# A nanobody against the helix-and-strand face of an ABM domain protein

## The surface the binder covers

The target is an ABM domain-containing protein from Acetobacter. The nanobody lies across a mixed surface of helix, neighbouring strand and the loop between them. Much of this surface is greasy, with charged residues around it. Everything below, the structures as well as the verdicts on binding, is a model's estimate; nothing has been measured.

Target sequence: MSKIEVVAIVKVKPGKEAEAAAAMKACVEPSRAESTNHGYTPHRDLDNPDTLIFIERWDSREALQAHMETPHFRKMAAILEPLLAAPLSVHILQPL

Starting nanobody: EVQLVESGGGLVQAGGSLRLSCVASGIPLNSLVMAWYRQPPGNERDWVATILFTNTFYADSVKGRFTVSRDNAKNTLYLQMNSLEPEDTATYYCWDNQYNIWGQGTLVTVSS

Predicted structure:
């Protein structure tokens, strides 16, 4: 089975970076505890202060989908929703 | 060829409701991320709503009034629009992230 890498881009309203970052950080430990997860780390885009990015590794697309149904993901999603300036962007990747 | 076709637009009085549909032709509409956008007359496209697997996200201007949903068996993305206001007048577009394609749009006109 091929593992996948995920880049999720969270663009937030000006001044909401800290609140969004806190919600994203709270999701880290429960997500890393999922048996199918092999990396889950929020980042700040150093050139774009309103842009936050998850870099993730999962066993499969199905593992990523199951993650999105967890209570910890849904809690984070509910907090982020009013903070978003743009639609969430999700890229599911394999190495070249 | 993958195409998205929106339908359900029309003229409606303020306070009314419409349900838009976006049907894929050519292949299954089953991507992780899909969205609705709208383009008011003379303006740029604005984000309206996103569906990410089973999670939904809404722009502030429509939250509580609009609901996005998806029926994978019917290859259809929906937008239920309630409590319509004249400011909701726009051409509404469906967008699919997997193919990075847009529909041709369906016009919604909300009269006061």
């Amino acid at each position: 089975m091929s593992k996948i890498e995920v880049v999720a881009i969270v663009k937030v309203k000006p001044g909401k970076e800290a609140e969004a970052a806190a919600a994203m950080k709270a999701c880290v430990e429960p997500s890393r505890a999922e048996s199918t997860n092999h990396g889950y780390t929020p980042h700040r885009d150093l050139d774009n202060p309103d842009t936050l990015i998850f870099i993730e590794r999962w066993d499969s697309r199905e593992a990523l989908q199951a993650h999105m149904e967890t209570p910890h993901f849904r809690k984070m999603a509910a907090i982020l929703e009013p903070l978003l300036a743009a639609p969430l962007s999700v890229h599911i990747l394999q190495p070249l | 060829e993958v195409q998205l076709v929106e339908s359900g637009g029309g003229l409606v009085q303020a306070g009314g409701s419409l349900r838009l549909s976006c049907v894929a032709s050519g292949i299954p509409l089953n991507s992780l991320v899909m969205a609705w956008y709208r383009q008011p007359p003379g303006n740029e496209r604005d984000w309206v709503a996103t569906i990410l697997f089973t999670n939904t996200f809404y722009a502030d201007s429509v939250k509580g009034r609009f609901t996005v949903s998806r029926d994978n068996a019917k290859n259809t993305l929906y937008l239920q629009m309630n409590s319509l206001e004249p400011e909701d007048t726009a051409t509404y577009y469906c967008w699919d992230n997997q193919y990075n394609i847009w529909g041709q749009g369906t016009l919604v006109t909300v009269s006061s």

Numbering simply runs along each chain, so it can differ from the usual antibody schemes.

On the target, helix residues L64, Q65, M68, F73 and A77 offer places to pack, with R61, E69, R74 and E81 adding charge. The loop from L84 to L88 leads into a strand running from S89 to I92. In the starting design, the binder's second loop does most of the work: L52, F53, N55 and F57 all meet the helices. L32 and V33 in the first loop reach the strand, while Y37 and W47 in the framework rest on P87. At the edge, the binder's D60 and K63 form salt bridges with the target's K13 and E81.

## The second loop on the helices

True or false: compared with the running best, here the starting design, L52->A in the binder's second loop changes predicted binding very little? False; binding is predicted to deteriorate. L52 packs on the target's M68 and F73, whereas A52 only grazes M68. The likely reason is size: alanine has too little greasy surface to replace leucine here. The starting design remains the running best.

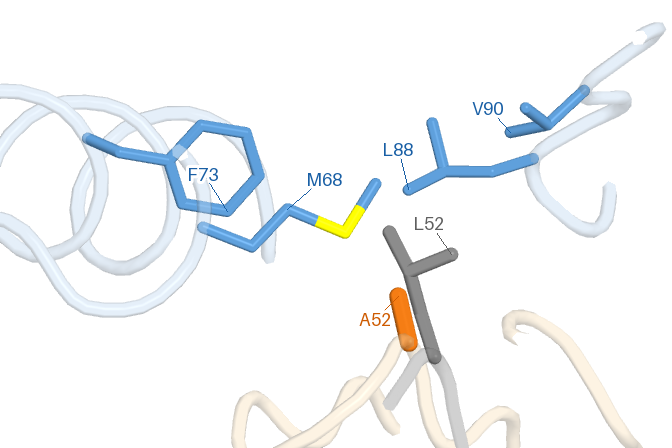
Close-up of L52->A, with the old side chain in gray, the new one in orange and the target's M68, F73, L88 and V90 in blue. In every panel, a dashed line is a polar contact in that particular model; the description keeps to bonds found in a majority of the models.

How do N55->L in the second loop and N97->R in the third, made together, affect how well the binder is expected to recognise the target? Recognition suffers badly, by prediction. N55 hydrogen-bonds to the backbone of the target's M68 and packs on F73, while N97 only brushes V90. The model finds no placement it trusts for the new pair, so their contacts can't be read. Leucine cannot make a side-chain hydrogen bond, which may contribute, but the two changes can't be separated. Neither is kept.

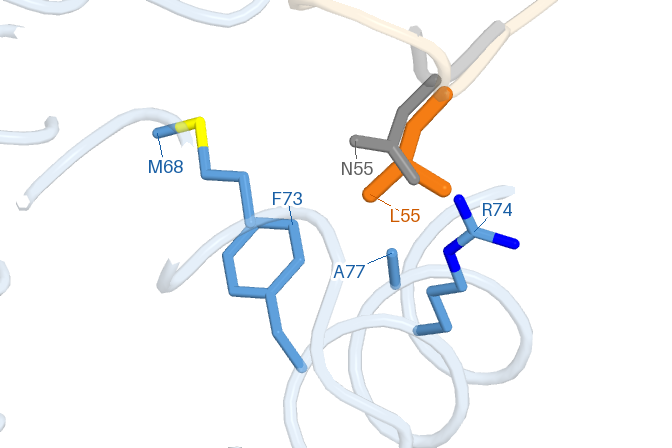
Close-up of N55->L beside the target's M68, F73, R74 and A77.

## The first loop and the strand

What is the best estimate for V33->P in the first loop: does it strengthen, weaken or preserve binding? It preserves it, by this estimate. V33 packs on the target's V90, and so does P33. Both side chains are nonpolar, which probably explains the even result. The binder's F53 loses its contact with E69, at no evident cost. The starting design still stands as the running best.

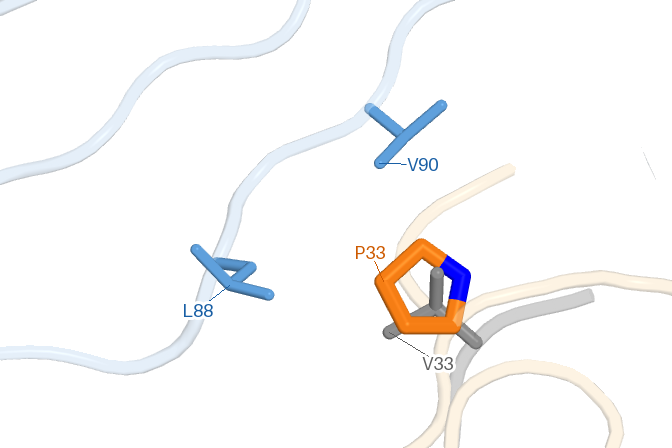
Close-up of V33->P beside the target's L88 and V90.

True or false: L32->V in the first loop and F53->I in the second, made together, leave predicted binding about where it was? False; it is predicted to deteriorate sharply. L32 packs on the target's L64, Q65 and I92, and F53 on Q65, M68 and E69. With both replaced, the model can't place the binder reliably. Both new side chains are greasy but smaller, so lost packing is a possible cause, though the pair doesn't show which change matters. Both are dropped.

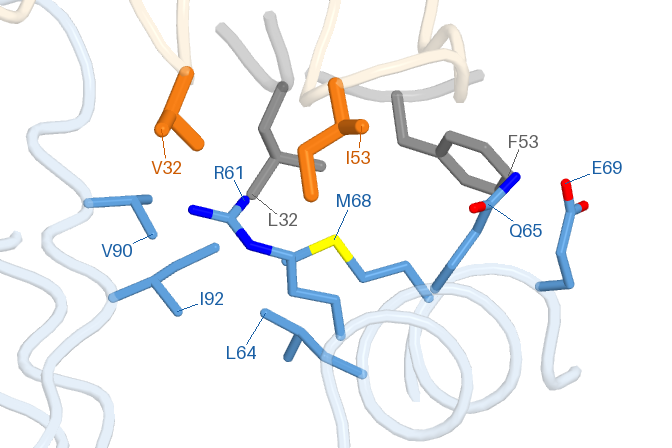
Close-up of L32->V and F53->I beside the target's R61, L64, Q65, M68, E69, V90 and I92.

What happens to recognition when F53->Q and Y58->F, both in the second loop, are made together? Recognition is predicted to suffer. Q53 still packs on the target's Q65 and M68 but loses E69. At position 58 the contact is a hydrogen bond from the binder's backbone to E81, and F58 keeps it. The visible loss is therefore at position 53, but that doesn't prove which change is responsible. The running best is still the starting design.

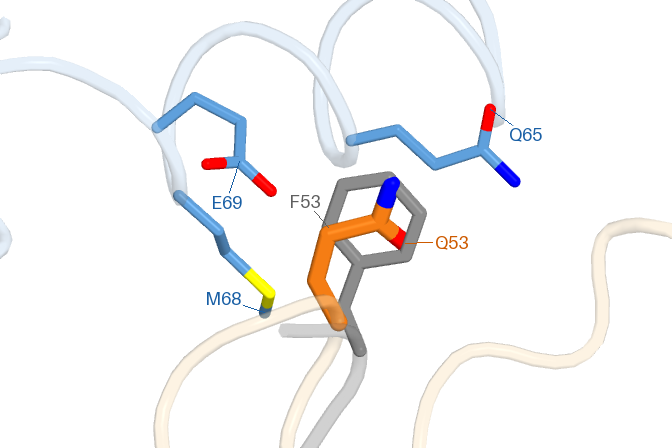
Close-up of F53->Q beside the target's Q65, M68 and E69.

## Around P87 and the start of the strand

Does T50->V, at the base of the second loop, strengthen, weaken or preserve binding, as best the model can tell? It strengthens it, by this estimate. T50 hardly touches the target's P87, while V50 packs on it. Valine swaps threonine's hydroxyl for a greasy methyl group, which probably suits a proline neighbour better. V50 is carried forward into a new running best.

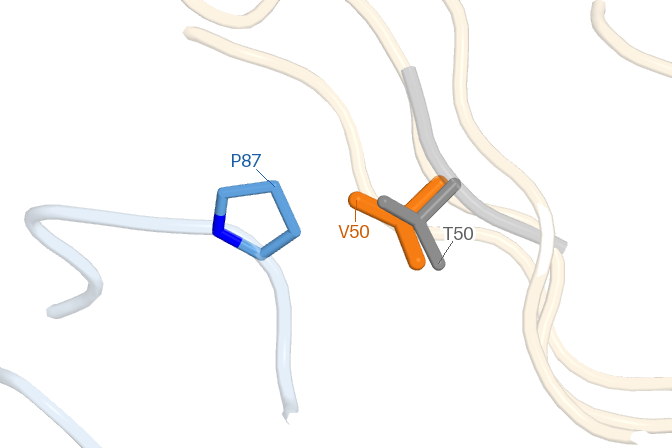
Close-up of T50->V beside the target's P87.

True or false: adding L52->I in the second loop and N97->E in the third makes little difference to predicted binding? False; binding is predicted to improve. L52 packs on the target's M68 in the running best, and I52 adds L88 and V90. N97 only brushes the strand, whereas E97 hydrogen-bonds to S89 and to the backbone of V90, and packs on S89 and H91. Glutamate's charged side chain is well suited to accepting hydrogen bonds, but the gain belongs to the pair, not to either change alone. Both join V50 in the running best.

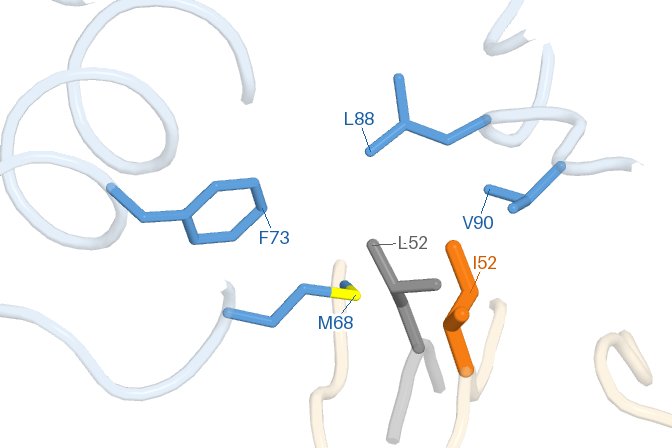
Close-up of L52->I beside the target's M68, F73, L88 and V90.

How does V50->F, a second change at the base of the second loop, affect recognition? Recognition is predicted to improve. V50 packs on the target's P87 alone, while F50 reaches L84, P87 and L88. A larger, aromatic side chain probably covers more of this greasy patch. Some neighbours shift too: W95 now packs on P87, while V33 lets go of V90. F50 replaces V50, and the running best now carries F50, I52 and E97.

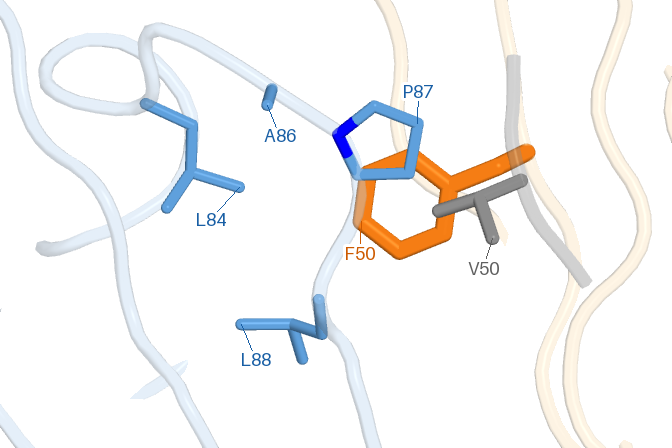
Close-up of V50->F beside the target's L84, A86, P87 and L88.

## The tip and edge of the second loop

Would T54->W, at the tip of the second loop, be expected to strengthen, weaken or preserve binding? It weakens it, by this estimate. T54 lies loosely near the target's Q65, E69 and R74, and W54 does no better, grazing only Q65. The binder's N55 also loses its hydrogen bond to R74. Tryptophan's bulk may disturb this spot without earning new packing. The change is left out.

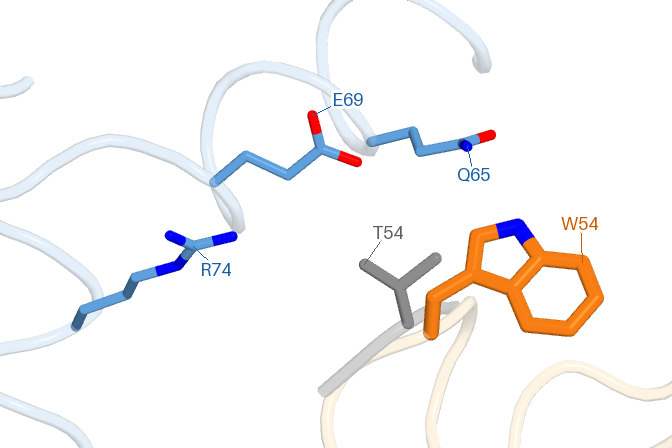
Close-up of T54->W beside the target's Q65, E69 and R74.

True or false: F53->S in the second loop barely alters predicted binding? True, as far as the model can tell. That is surprising on paper, because F53 packs on the target's R61, L64, Q65 and M68, and S53 keeps only M68. Elsewhere, T54 gains a hydrogen bond to R74 and L32 reaches M68, while W95 loses P87. These gains may offset the losses, though the contacts don't settle it. F53 stays in the running best.

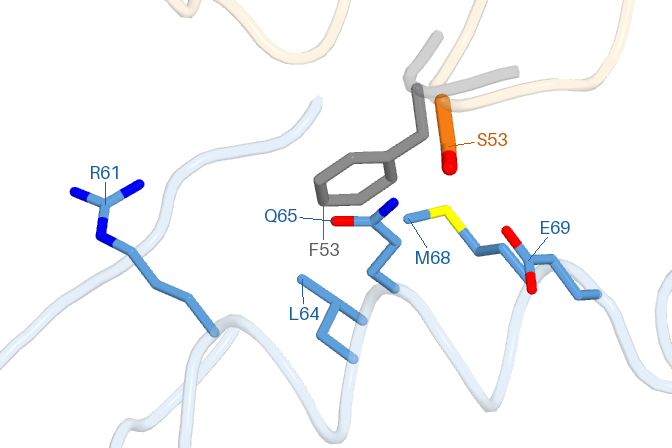
Close-up of F53->S beside the target's R61, L64, Q65, M68 and E69.

What does Y58->N, at the far end of the second loop, do to recognition? Recognition is predicted to stay essentially the same. The hydrogen bond to the target's E81 comes from the binder's backbone at this position, and N58 still makes it. That probably explains why the new side chain matters so little. Y58 remains in place.

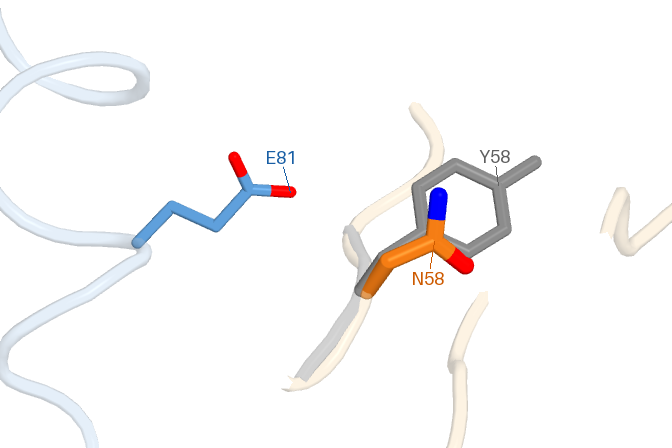
Close-up of Y58->N beside the target's E81.

## M68, R61 and the strand

What is the best estimate for I52->A in the second loop together with E97->S in the third? They preserve binding, by this estimate. Yet A52 only grazes the target's M68, and S97 has no steady contact where E97 held S89 and the backbone of V90. T54 gains a hydrogen bond to R74, but the contacts don't really explain why so much can be lost at so little predicted cost. The running best is unchanged.

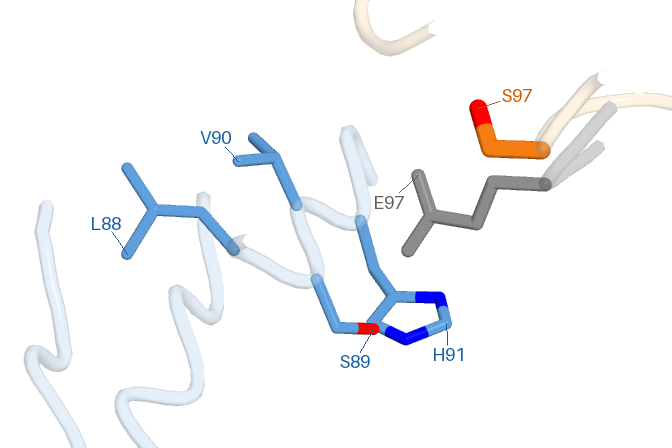
Close-up of E97->S beside the target's L88, S89, V90 and H91.

True or false: F53->G, which removes the side chain altogether, has little effect on predicted binding? True, by prediction. G53 makes no steady contact with the target, so all of F53's packing on R61, L64, Q65 and M68 is gone. I52 picks up L88 and F57 picks up L84, which may help to compensate. F53 is kept.

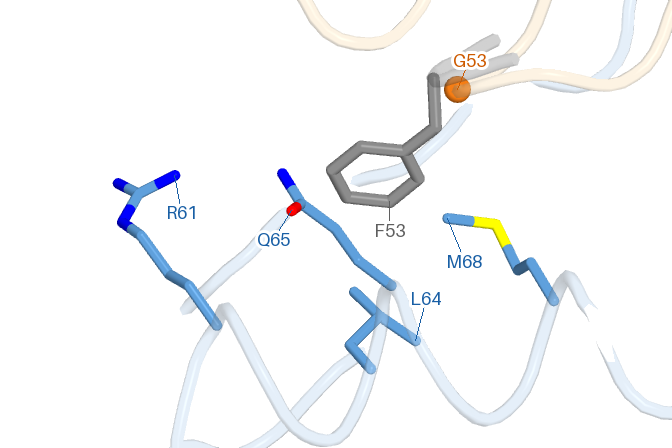
Close-up of F53->G beside the target's R61, L64, Q65 and M68.

How does L32->D, a greasy-to-charged change in the first loop, affect recognition? Recognition is predicted to look much the same. L32 packs on the target's V90 and I92; D32 gives that up and forms a salt bridge with R61. Opposite charges attract, so the new bond plausibly pays for the lost packing. L32 stays in the running best.

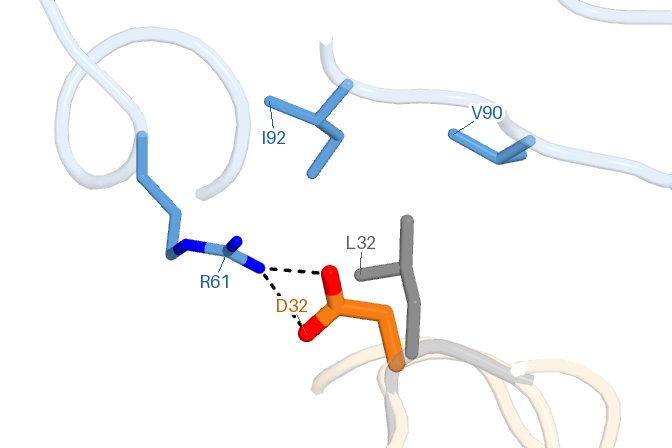
Close-up of L32->D beside the target's R61, V90 and I92.

Does I52->V, a slight trim in the second loop, strengthen, weaken or preserve binding? It preserves it, by this estimate. V52 still packs on the target's M68 but no longer on V90, which V33 now contacts instead. The two side chains are alike in character and close in size, so an even result is unsurprising. I52 is retained.

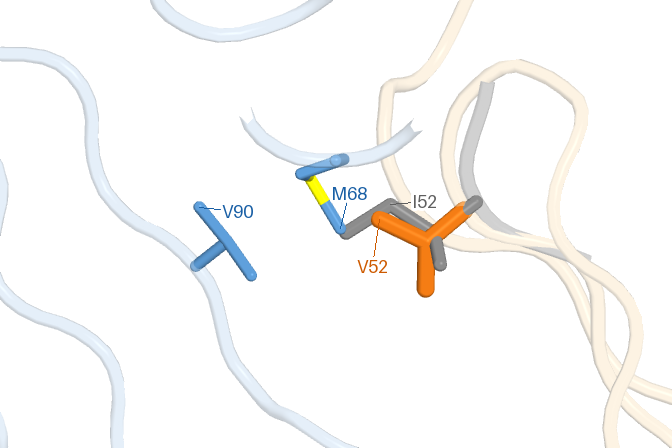
Close-up of I52->V beside the target's M68 and V90.

True or false: I52->M, a longer side chain at the same position, changes predicted binding very little? True, on the model's estimate. M52 packs on the target's M68, F73 and L88, giving up V90. The binder's F53 loses R61 and L64 but gains E69. One greasy side chain replaces another, and the exchange of contacts seems to balance. The running best keeps I52.

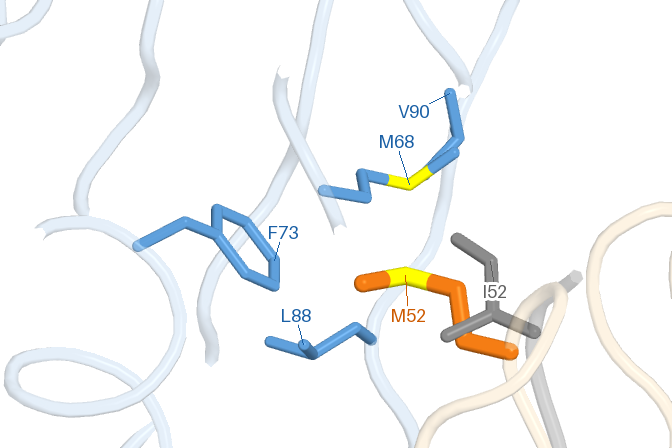
Close-up of I52->M beside the target's M68, F73, L88 and V90.

What does F53->R in the second loop do to recognition? Recognition is predicted to suffer badly. F53 packs on the target's R61, L64, Q65 and M68, but with arginine there the model finds no placement it trusts. A likely reason is charge: the new arginine would sit near R61, which is also positive. The change is rejected.

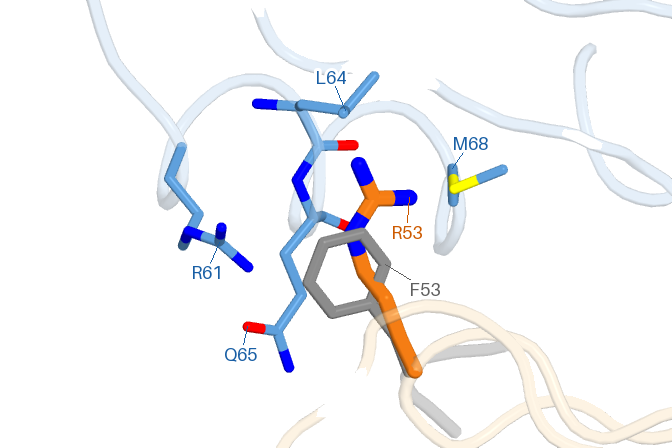
Close-up of F53->R, laid onto the earlier design's pose, beside the target's R61, L64, Q65 and M68.

And for E97->D in the third loop, does the best estimate say stronger, weaker or preserved? Preserved, by this estimate. D97 keeps the hydrogen bonds to the target's S89 and to the backbone of V90, along with the packing on S89. Aspartate is shorter but carries the same charge, which probably accounts for the match. E97 stays.

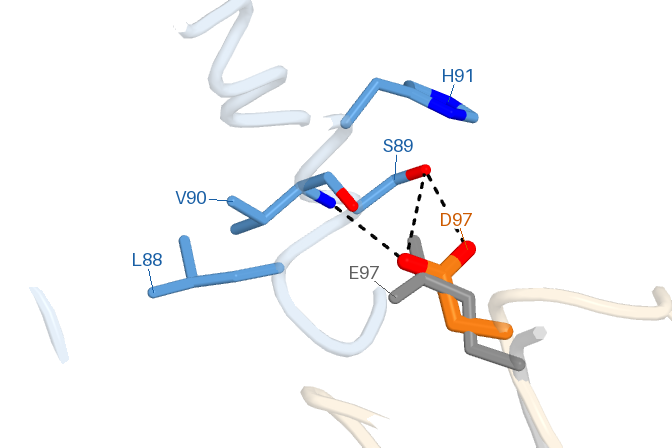
Close-up of E97->D beside the target's L88, S89, V90 and H91.

## The assembled interface

The best design overall is the one carrying F50, I52 and E97, where the start had T50, L52 and N97. It is predicted to bind far better than the starting design.

Final nanobody: EVQLVESGGGLVQAGGSLRLSCVASGIPLNSLVMAWYRQPPGNERDWVAFIIFTNTFYADSVKGRFTVSRDNAKNTLYLQMNSLEPEDTATYYCWDEQYNIWGQGTLVTVSS

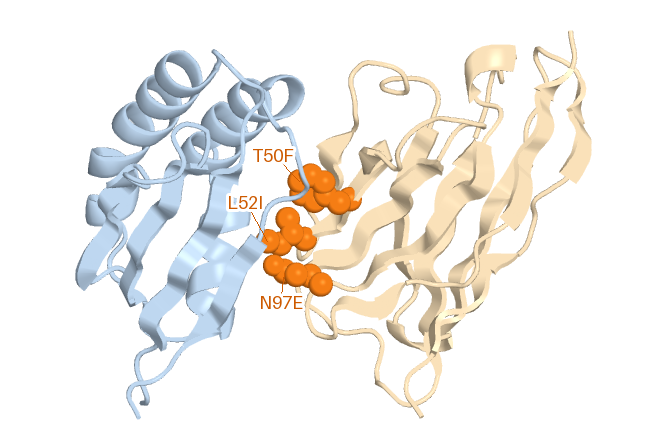
The whole final complex, with the target in pale blue, the binder in pale orange and the side chains that differ from the start as orange spheres.

## What this target wants from a binder

The clearest lesson is at position 50. Facing the target's L84, P87 and L88, the predictions favor a greasy side chain, and a large aromatic one over a small one.

Position 52 sits by M68 and favors a greasy residue. Alanine is predicted to hurt in the starting design, yet it is tolerated in the later one alongside E97->S. Isoleucine, valine and methionine come out about even there.

At position 97, glutamate or aspartate can hydrogen-bond along the strand at S89 and V90. Glutamate arrived with I52 in an improved design, but serine, paired with A52, did about as well, so the acid looks useful rather than essential.

Position 53 is a place to avoid arginine, close to the target's R61. Phenylalanine packs well there, but serine and glycine are predicted to do as well in the later design. The poor results with glutamine and isoleucine each came with a second change, so they remain ambiguous.

In the first loop, position 32 accepts either leucine or an aspartate that pairs with R61, and position 33 accepts valine or proline. At position 54, tryptophan's bulk is best avoided. At position 58 the backbone makes the key contact, so the side chain appears to have some freedom.

N55, D60 and K63 make polar contacts with M68 and R74, K13, and E81 respectively. Keeping them is sensible, but N55 was changed only as part of a pair, and the other two were never tested.